# Side-chain replacements in an antibody Fv directed at a formylglycine-generating enzyme family protein

The target was a formylglycine-generating enzyme family protein from a Gemmataceae bacterium, possibly a single domain of it. Its site consisted mostly of loops, with a short stretch of strand and a little helix. All structures and outcomes described here were computed rather than measured.

Target sequence: MGNNPSYFSRPGNGKDSVKDIKDEDLKHFPVETVSWDEAQQFIKKLNEKEKGKGYEYRLPGEAEWEYACRGGATSEEECSYHFYFAKPTNDLSSKEANFDGGFPFGKGEKGPYLGRTTKVGSYAPNKLGLYDMHGNVWQWCEDLWEKGGSDRVSRGGCWSGRSGLGTSCRAADRNWYAPANNGDLDFGFRLARVSVR

Starting Fv: VH: QVQLQETGGGLVQPGGSMKISCVTSGFSFSDSWFSWVRQSPGKGLEWVAEIIDEYNDATTYYAPSVKGRFTVSRDDSQNMVYLQMNNLRAEDTGIYYCAQLQPSRRDREYWGQGTTVTVSS VL: DIVLTQTPLTLPVSPGQRATISCRASQSLLKGGFNYLNWYQQKPGQPPKLLVHAGSKLASGVPARFSGSGSGTDFTLTIHPVEPEDFATYYCQQTVTDILTFGGGTKLEIK

Predicted starting complex, target first:
Amino acid sequence: MGNNPSYFSRPGNGKDSVKDIKDEDLKHFPVETVSWDEAQQFIKKLNEKEKGKGYEYRLPGEAEWEYACRGGATSEEECSYHFYFAKPTNDLSSKEANFDGGFPFGKGEKGPYLGRTTKVGSYAPNKLGLYDMHGNVWQWCEDLWEKGGSDRVSRGGCWSGRSGLGTSCRAADRNWYAPANNGDLDFGFRLARVSVR
Amino acid sequence: QVQLQETGGGLVQPGGSMKISCVTSGFSFSDSWFSWVRQSPGKGLEWVAEIIDEYNDATTYYAPSVKGRFTVSRDDSQNMVYLQMNNLRAEDTGIYYCAQLQPSRRDREYWGQGTTVTVSS
Amino acid sequence: DIVLTQTPLTLPVSPGQRATISCRASQSLLKGGFNYLNWYQQKPGQPPKLLVHAGSKLASGVPARFSGSGSGTDFTLTIHPVEPEDFATYYCQQTVTDILTFGGGTKLEIK
């Protein structure tokens, strides 16, 4: 499971000006509204800018996303949980992730619904130091949902009501959407960085 | 393959009771929300009731026109959804559809073919 | 309850033409940046079929000749060009509250 997960935490609509936006300023802007096709265009531009550095970026495959989400877990027992923060758990409330807190999971208590995205660091990271692998925005993967179709996989759940439920945030839960849809305000992505040989 | 099939419809007198069922397969029942939607002959659609996933206590919601008379329930062990209808009225006559959605998959819903309930003297 | 008013009630069109159907809500359906409005198609003897969710997003398998637009209280379903299989009744539905409601329907008829 050797692909490096993305370290880029600002998906979506600010991609052409990322260097001009400070982290403090991003807490006032939603991180949303990115289609699979738009994510691919951003990645193309990023690889052109980063040409010659010995690596290339792409969307993660589903297996890579799951590995990153589970904090690097590989054993059957460790991979049996639904949510992965500092400790794997089967309980989720809106204290741990950005989703509709009226619909928690397991022993999670009902909590607030923010109705927007949150900045990086609002919630605890997993064992790999990755933030928001559960909730906030659905994250695009490279994979097709099914052979012969055109829909692309998204993972991790989101913030929005009636869609951003505790059940949607489970590590194993899968979603799919057409690649040309710019996504609702609740779609984004992460990058995988792969050495070029 | 997704399937939903409503059963149990028929003729009932005003003031009577009836229970209709929705047999489901081909999707994650435990993650699913279910609605009952009815349609009078030659008329529009009317939402009747909804039951959400067991992870959220199978919470139920009702249209004002049926609240207190109808009870929606689910049996996750049998993948079945039910609508218990009491104190039936002529205006409850129609085709009753069972509809499934998974909230994370907003671009699709699955509907059964409906079962007809007729409330007539 | 949120009332959805559809106009027109009946819309005669010829195949190849543009059909435009309006849905007006008594309250805003916009919440957290999303429009909680669906469009359904229903052919005689069949259950409803989801066409559009979130006001403007096509459901899986729906042809590109269908489009949804609008926000807040005013929404439009557009069919262009109309095909023979599109003659049906169309309903809007709101899901912004715990009490779901449908519009009264618009019957698209061959002119």

HC and LC denote the binder's heavy and light chains, each numbered sequentially rather than by an antibody convention. Every round was built on, and compared with, the best design up to that point, called the parent.

## The CDR3 loops and HC CDR1

In round 1, as a result of HC Arg108Val, much predicted affinity was lost. This CDR3 arginine had lain against target Trp176, and the variant could not be placed on the target reliably. A short, branched valine probably could not reach the indole ring as arginine did.

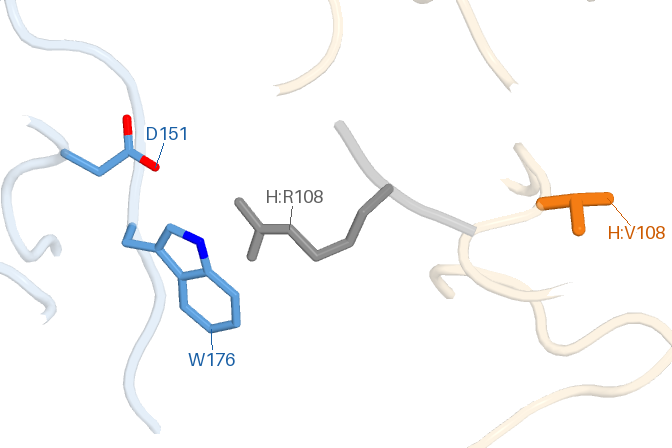
HC Arg108Val laid onto the parent's pose near target Asp151 and Trp176, with the old side chain gray, the new one orange and target residues blue. Here and below, any dashes link polar atoms that lie close in one sampled model; only those that persist from model to model count as bonds in the text.

In round 2, LC Leu100Lys made the binder stick more tightly in the prediction, and it was carried forward. The CDR3 leucine had only grazed target Arg162, and the lysine found no lasting partner. Hydrogen bonds from HC Pro103 to target Ser163 and from LC Tyr36 to target Gly161 also disappeared, so the contacts did not explain the gain.

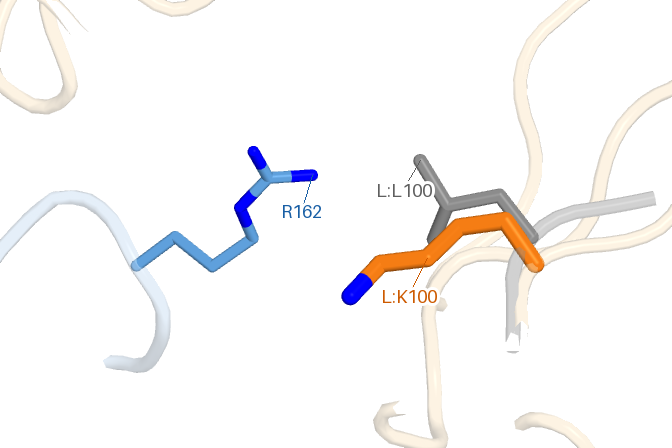
LC Leu100Lys beside target Arg162.

In round 3, HC Trp33Lys/LC Ser60Asn rendered the modelled binder far less sticky. The CDR1 tryptophan had rested on target Phe103 and Leu165, whereas the serine had no stable contact. No dependable pose emerged for the variant. Putting a charge against that hydrophobic patch was the likelier cause, although neither replacement was tested alone.

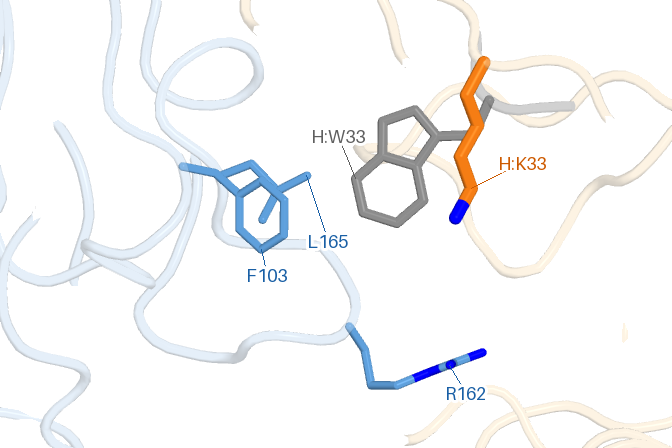
HC Trp33Lys with target Phe103, Arg162 and Leu165.

## HC CDR3 beside target Trp138

In round 4, the HC Asp53Ser/Ser104Ala mutant was expected to bind more avidly than the parent, and both replacements were retained. In CDR2, serine gave up the aspartate's marginal contact with target Thr167. Like Ser104, HC Ala104 sat against target Trp138 and hydrogen-bonded through its backbone to target Asn175, suggesting that the hydroxyl was dispensable, although a backbone bond to target Tyr177 was absent from this model. HC Asn56 gained a hydrogen bond to the backbone of target Pro104. The benefit could not be assigned to either replacement.

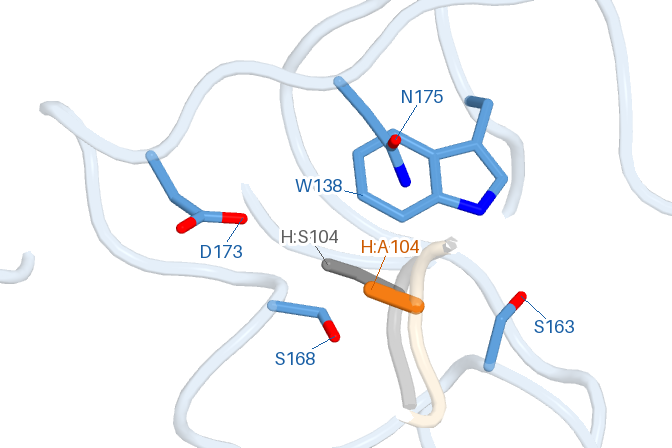
HC Ser104Ala with target Trp138, Ser163, Ser168, Asp173 and Asn175.

In round 5, with HC Asp31Glu/Ala104Tyr, computed affinity fell. Glutamate preserved both the CDR1 salt bridge to target Arg170 and the unfavorable proximity to target Asp173. Tyrosine kept the contact with target Trp138 and added packing on target Ser163, Ser168 and Asn175, while LC Phe34 lost touch with target Arg162. The larger ring may have crowded the site, but the glutamate could also have been responsible.

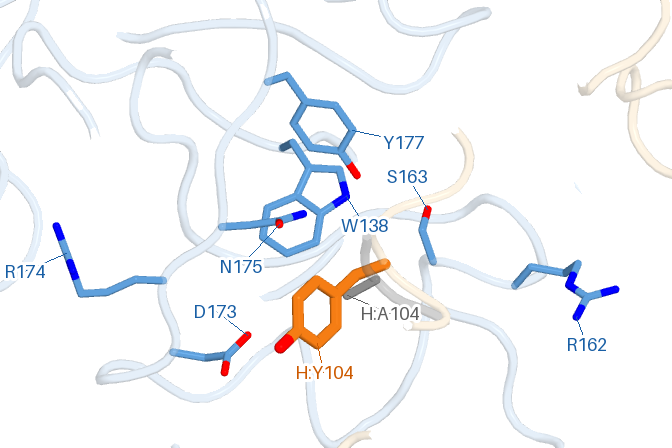
HC Ala104Tyr with target Trp138, Arg162, Ser163, Asn175 and neighboring residues.

## The LC loops and charged HC contacts

In round 6, LC Gly32Asn/Ala54Val was predicted to tighten binding, and this variant became the parent. Where the CDR1 glycine had merely brushed the surface, asparagine settled against target Gly115 and Trp159. In CDR2, valine lacked even the alanine's faint contacts with target Arg162 and Asp184. Elsewhere, HC Arg106 gained a salt bridge to target Asp184, and HC Asp107 packed on target Tyr177. Filling the space beside the tryptophan plausibly helped, though the two replacements were not separated.

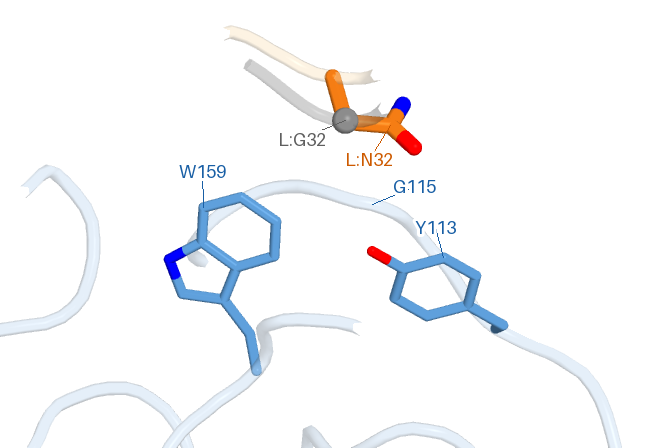
LC Gly32Asn with target Tyr113, Gly115 and Trp159.

In round 7, HC Arg108Leu left the binder far less sticky by prediction. In this parent, the arginine both lay on target Trp176 and formed a salt bridge with target Asp151. Leucine, like valine earlier, yielded no trustworthy pose, suggesting that hydrophobic bulk alone could not substitute for arginine's reach and charge.

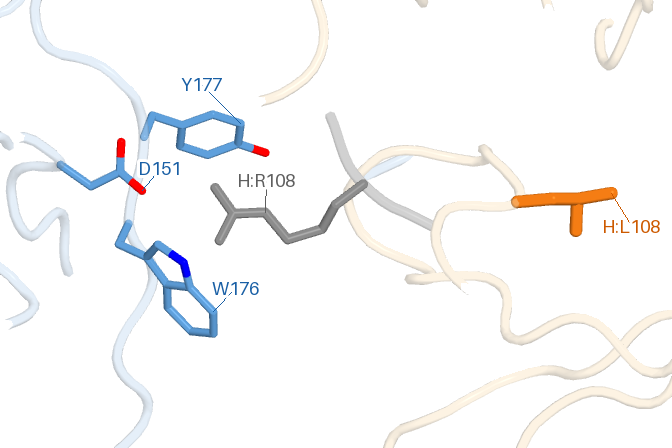
HC Arg108Leu laid onto the parent's pose near target Asp151, Trp176 and Tyr177.

In round 8, the HC Asn56Gly/LC Tyr36Met mutant was expected to bind much less avidly than the parent. Glycine lost the hydrogen bond to target Pro104 and most of the contact with target Phe103. Methionine scarcely reached target Arg162, against which the CDR1 tyrosine had packed. HC Trp33 also left target Leu165. Either replacement could have contributed, and a new salt bridge from HC Asp57 to target Lys110 evidently did not compensate.

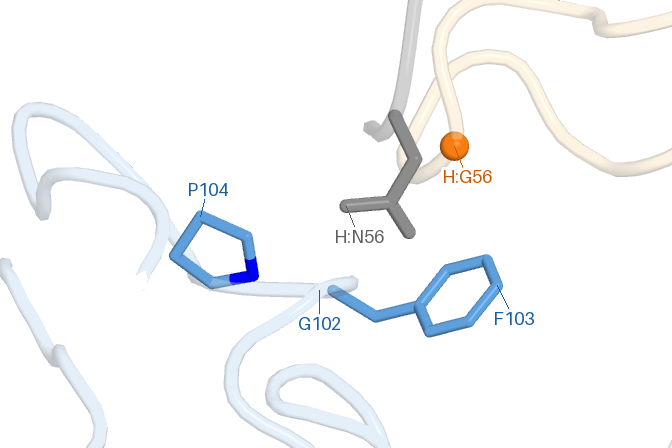
HC Asn56Gly with target Gly102, Phe103 and Pro104.

In round 9, as a result of HC Asp31Asn/LC Tyr36Glu, predicted affinity dropped sharply. Asparagine removed the like-charge pairing with target Asp173 but reduced the salt bridge with target Arg170 to a hydrogen bond. Glutamate exchanged the tyrosine's packing on target Arg162 for a salt bridge. Meanwhile, HC Arg106 lost its bridges to target Asp184 and Asp186, and HC Ala104 left target Trp138. The new ion pair thus appeared to be outweighed by losses elsewhere.

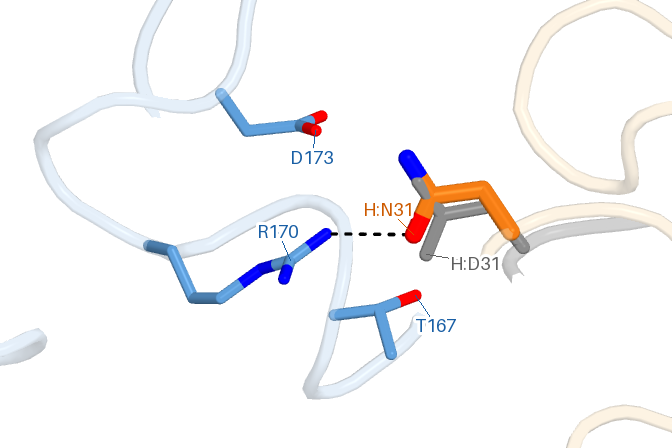
HC Asp31Asn with target Thr167, Arg170 and Asp173.

## The target's Trp176 strand and Phe103 loop

In round 10, HC Arg105Gly made the modelled binder stick less tightly. This CDR3 arginine had formed a salt bridge with target Asp173, hydrogen-bonded to target Asn175 and the backbone of target Arg174, and packed on target Asn175 and Trp176. Glycine only skimmed target Tyr177. Neighboring HC Ala104 also lost its hold on target Trp138 and Asn175, suggesting that the arginine helped seat the loop.

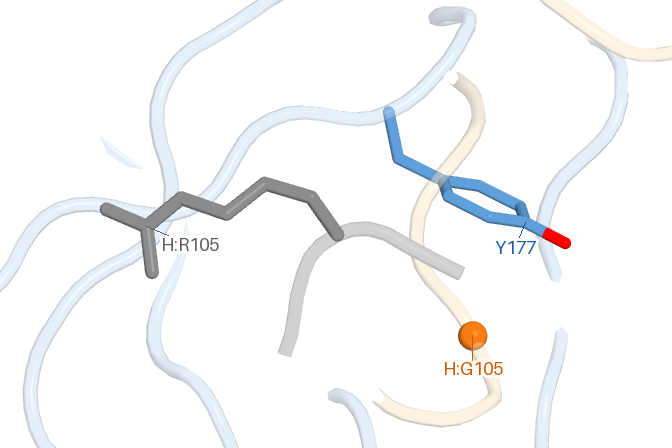
HC Arg105Gly near target Tyr177, with the parent laid onto the new pose.

In round 11, HC Asn56Gln rendered the binder less sticky in the calculation. Glutamine still packed on target Phe103 but missed the backbone of target Pro104. Around target Arg162, HC Trp33, Glu50 and Pro103 gained contacts while LC Tyr36 lost its own. Because the amide chemistry was unchanged, the extra methylene probably put the group out of position for its hydrogen bond.

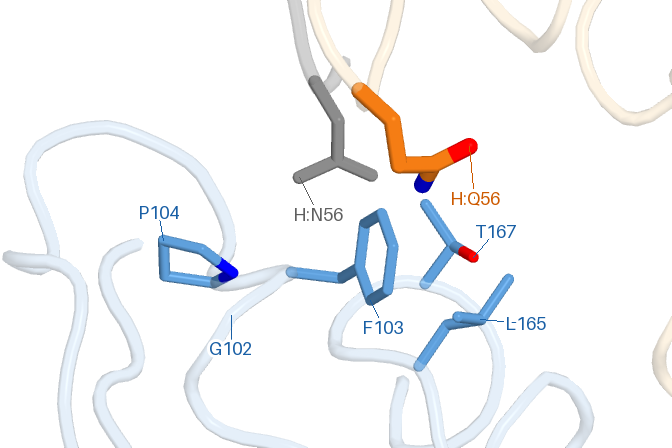
HC Asn56Gln with target Gly102, Phe103, Pro104, Leu165 and Thr167.

In round 12, the HC Arg106Thr/Arg108Met mutant was expected to bind about as well as the parent, which was kept. Threonine packed on target Arg162, abandoning the hydrogen bond to target Ser163 and the salt bridges to target Asp184 and Asp186. Methionine held neither target Asp151 nor Trp176. However, HC Arg105 found new partners in target Asp100, Phe103 and Gly161. A different seating of CDR3 may have offset the losses, so HC Arg108 was apparently not required in every context.

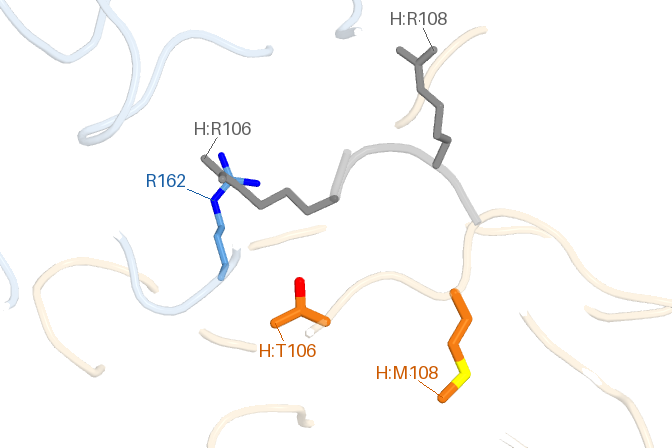
HC Arg106Thr/Arg108Met near target Arg162, with the parent laid onto the new pose.

In round 13, with HC Ala104Gly/Asp107Pro, predicted affinity declined. Glycine lost the packing on target Trp138 and the backbone hydrogen bonds to target Asn175 and Tyr177, while proline lay against target Tyr177 as aspartate had. HC Arg106 also released target Asp184. Both replacements alter backbone flexibility, and either might have reshaped CDR3.

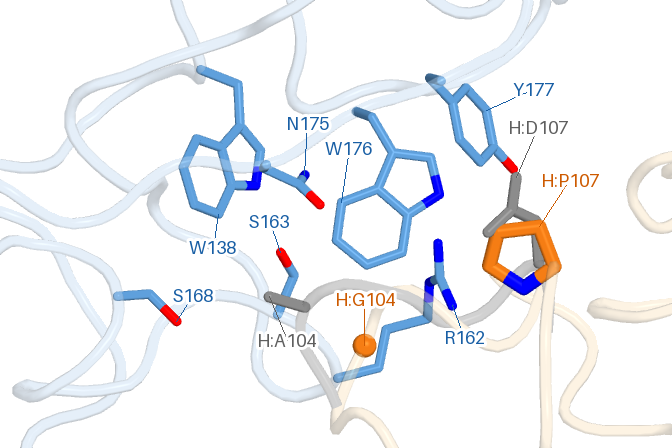
HC Ala104Gly/Asp107Pro with target Trp138, Arg162, Ser163, Ser168 and Asn175 to Tyr177.

In round 14, HC Asn56Val/Arg105Met was computed to loosen binding greatly. Valine still met target Phe103 and methionine still met target Trp176, but all the polar bonds of both original residues were gone. Nonpolar packing seemed insufficient, in keeping with the single replacements at these positions.

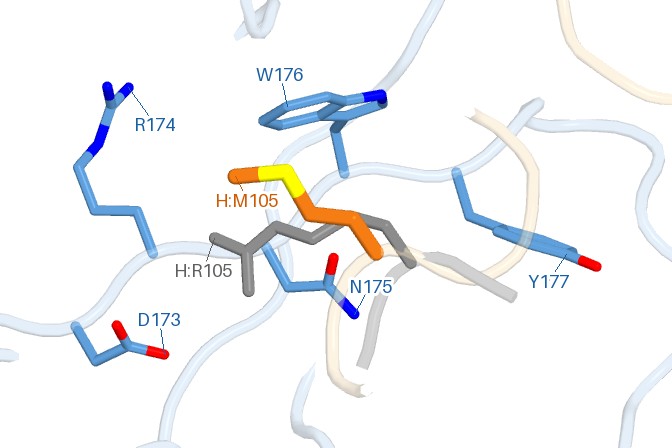
HC Arg105Met with target Asp173 to Tyr177, including Trp176.

In round 15, HC Arg105Lys/LC Phe34Leu left the binder far less sticky in the model. Despite its charge, lysine retained only the packing on target Trp176, perhaps because it lacks arginine's spread of hydrogen-bond donors. The CDR1 phenylalanine had covered target Trp159, Ser160, Asp184, Leu185 and Asp186, whereas leucine reached only target Asp184. LC Asn32 also lost target Trp159. Each replacement could have contributed.

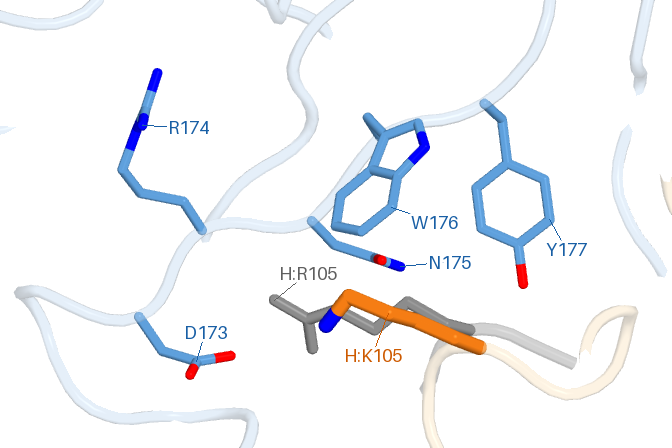
HC Arg105Lys with target Asp173 to Tyr177, including Asn175 and Trp176.

## The complete interface

The best design overall came from round 6 and carried HC Asp53Ser/Ser104Ala and LC Gly32Asn/Ala54Val/Leu100Lys. It was predicted to bind far better than the starting Fv, with moderate confidence in the modelled interface.

Final Fv: VH: QVQLQETGGGLVQPGGSMKISCVTSGFSFSDSWFSWVRQSPGKGLEWVAEIISEYNDATTYYAPSVKGRFTVSRDDSQNMVYLQMNNLRAEDTGIYYCAQLQPARRDREYWGQGTTVTVSS VL: DIVLTQTPLTLPVSPGQRATISCRASQSLLKNGFNYLNWYQQKPGQPPKLLVHVGSKLASGVPARFSGSGSGTDFTLTIHPVEPEDFATYYCQQTVTDIKTFGGGTKLEIK

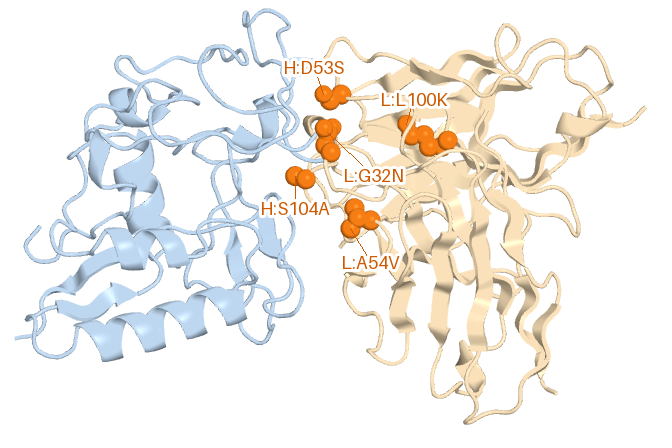
The final complex, with the target pale blue, the binder pale orange and side chains that differ from the start shown as orange spheres.

The predictions favored an arginine-rich HC CDR3 facing the target's aspartates: HC Arg105 at target Asp173 and the adjoining strand, HC Arg108 at target Asp151 and Trp176, and HC Arg106 at target Asp184 and Asp186. The last two could be exchanged together without evident cost, but in an altered pose. A small side chain, such as alanine, suited HC position 104 beside target Trp138.

Around this loop, the preferred designs placed a short amide at HC position 56 for the backbone of target Pro104, an aspartate at HC position 31 for target Arg170, and an asparagine at LC position 32 against target Trp159. They also kept aromatic rings at HC Trp33 for target Phe103 and Leu165, LC Phe34 for target Trp159 and Leu185, and LC Tyr36 for target Arg162. Apart from HC position 56, these preferences rested on paired replacements.

The predictions argued against removing the guanidinium group at HC position 105, placing valine or leucine at HC position 108, and lengthening HC Asn56. Less directly, they disfavored tyrosine or glycine at HC position 104 and trading the aromatic contacts for charged or aliphatic side chains.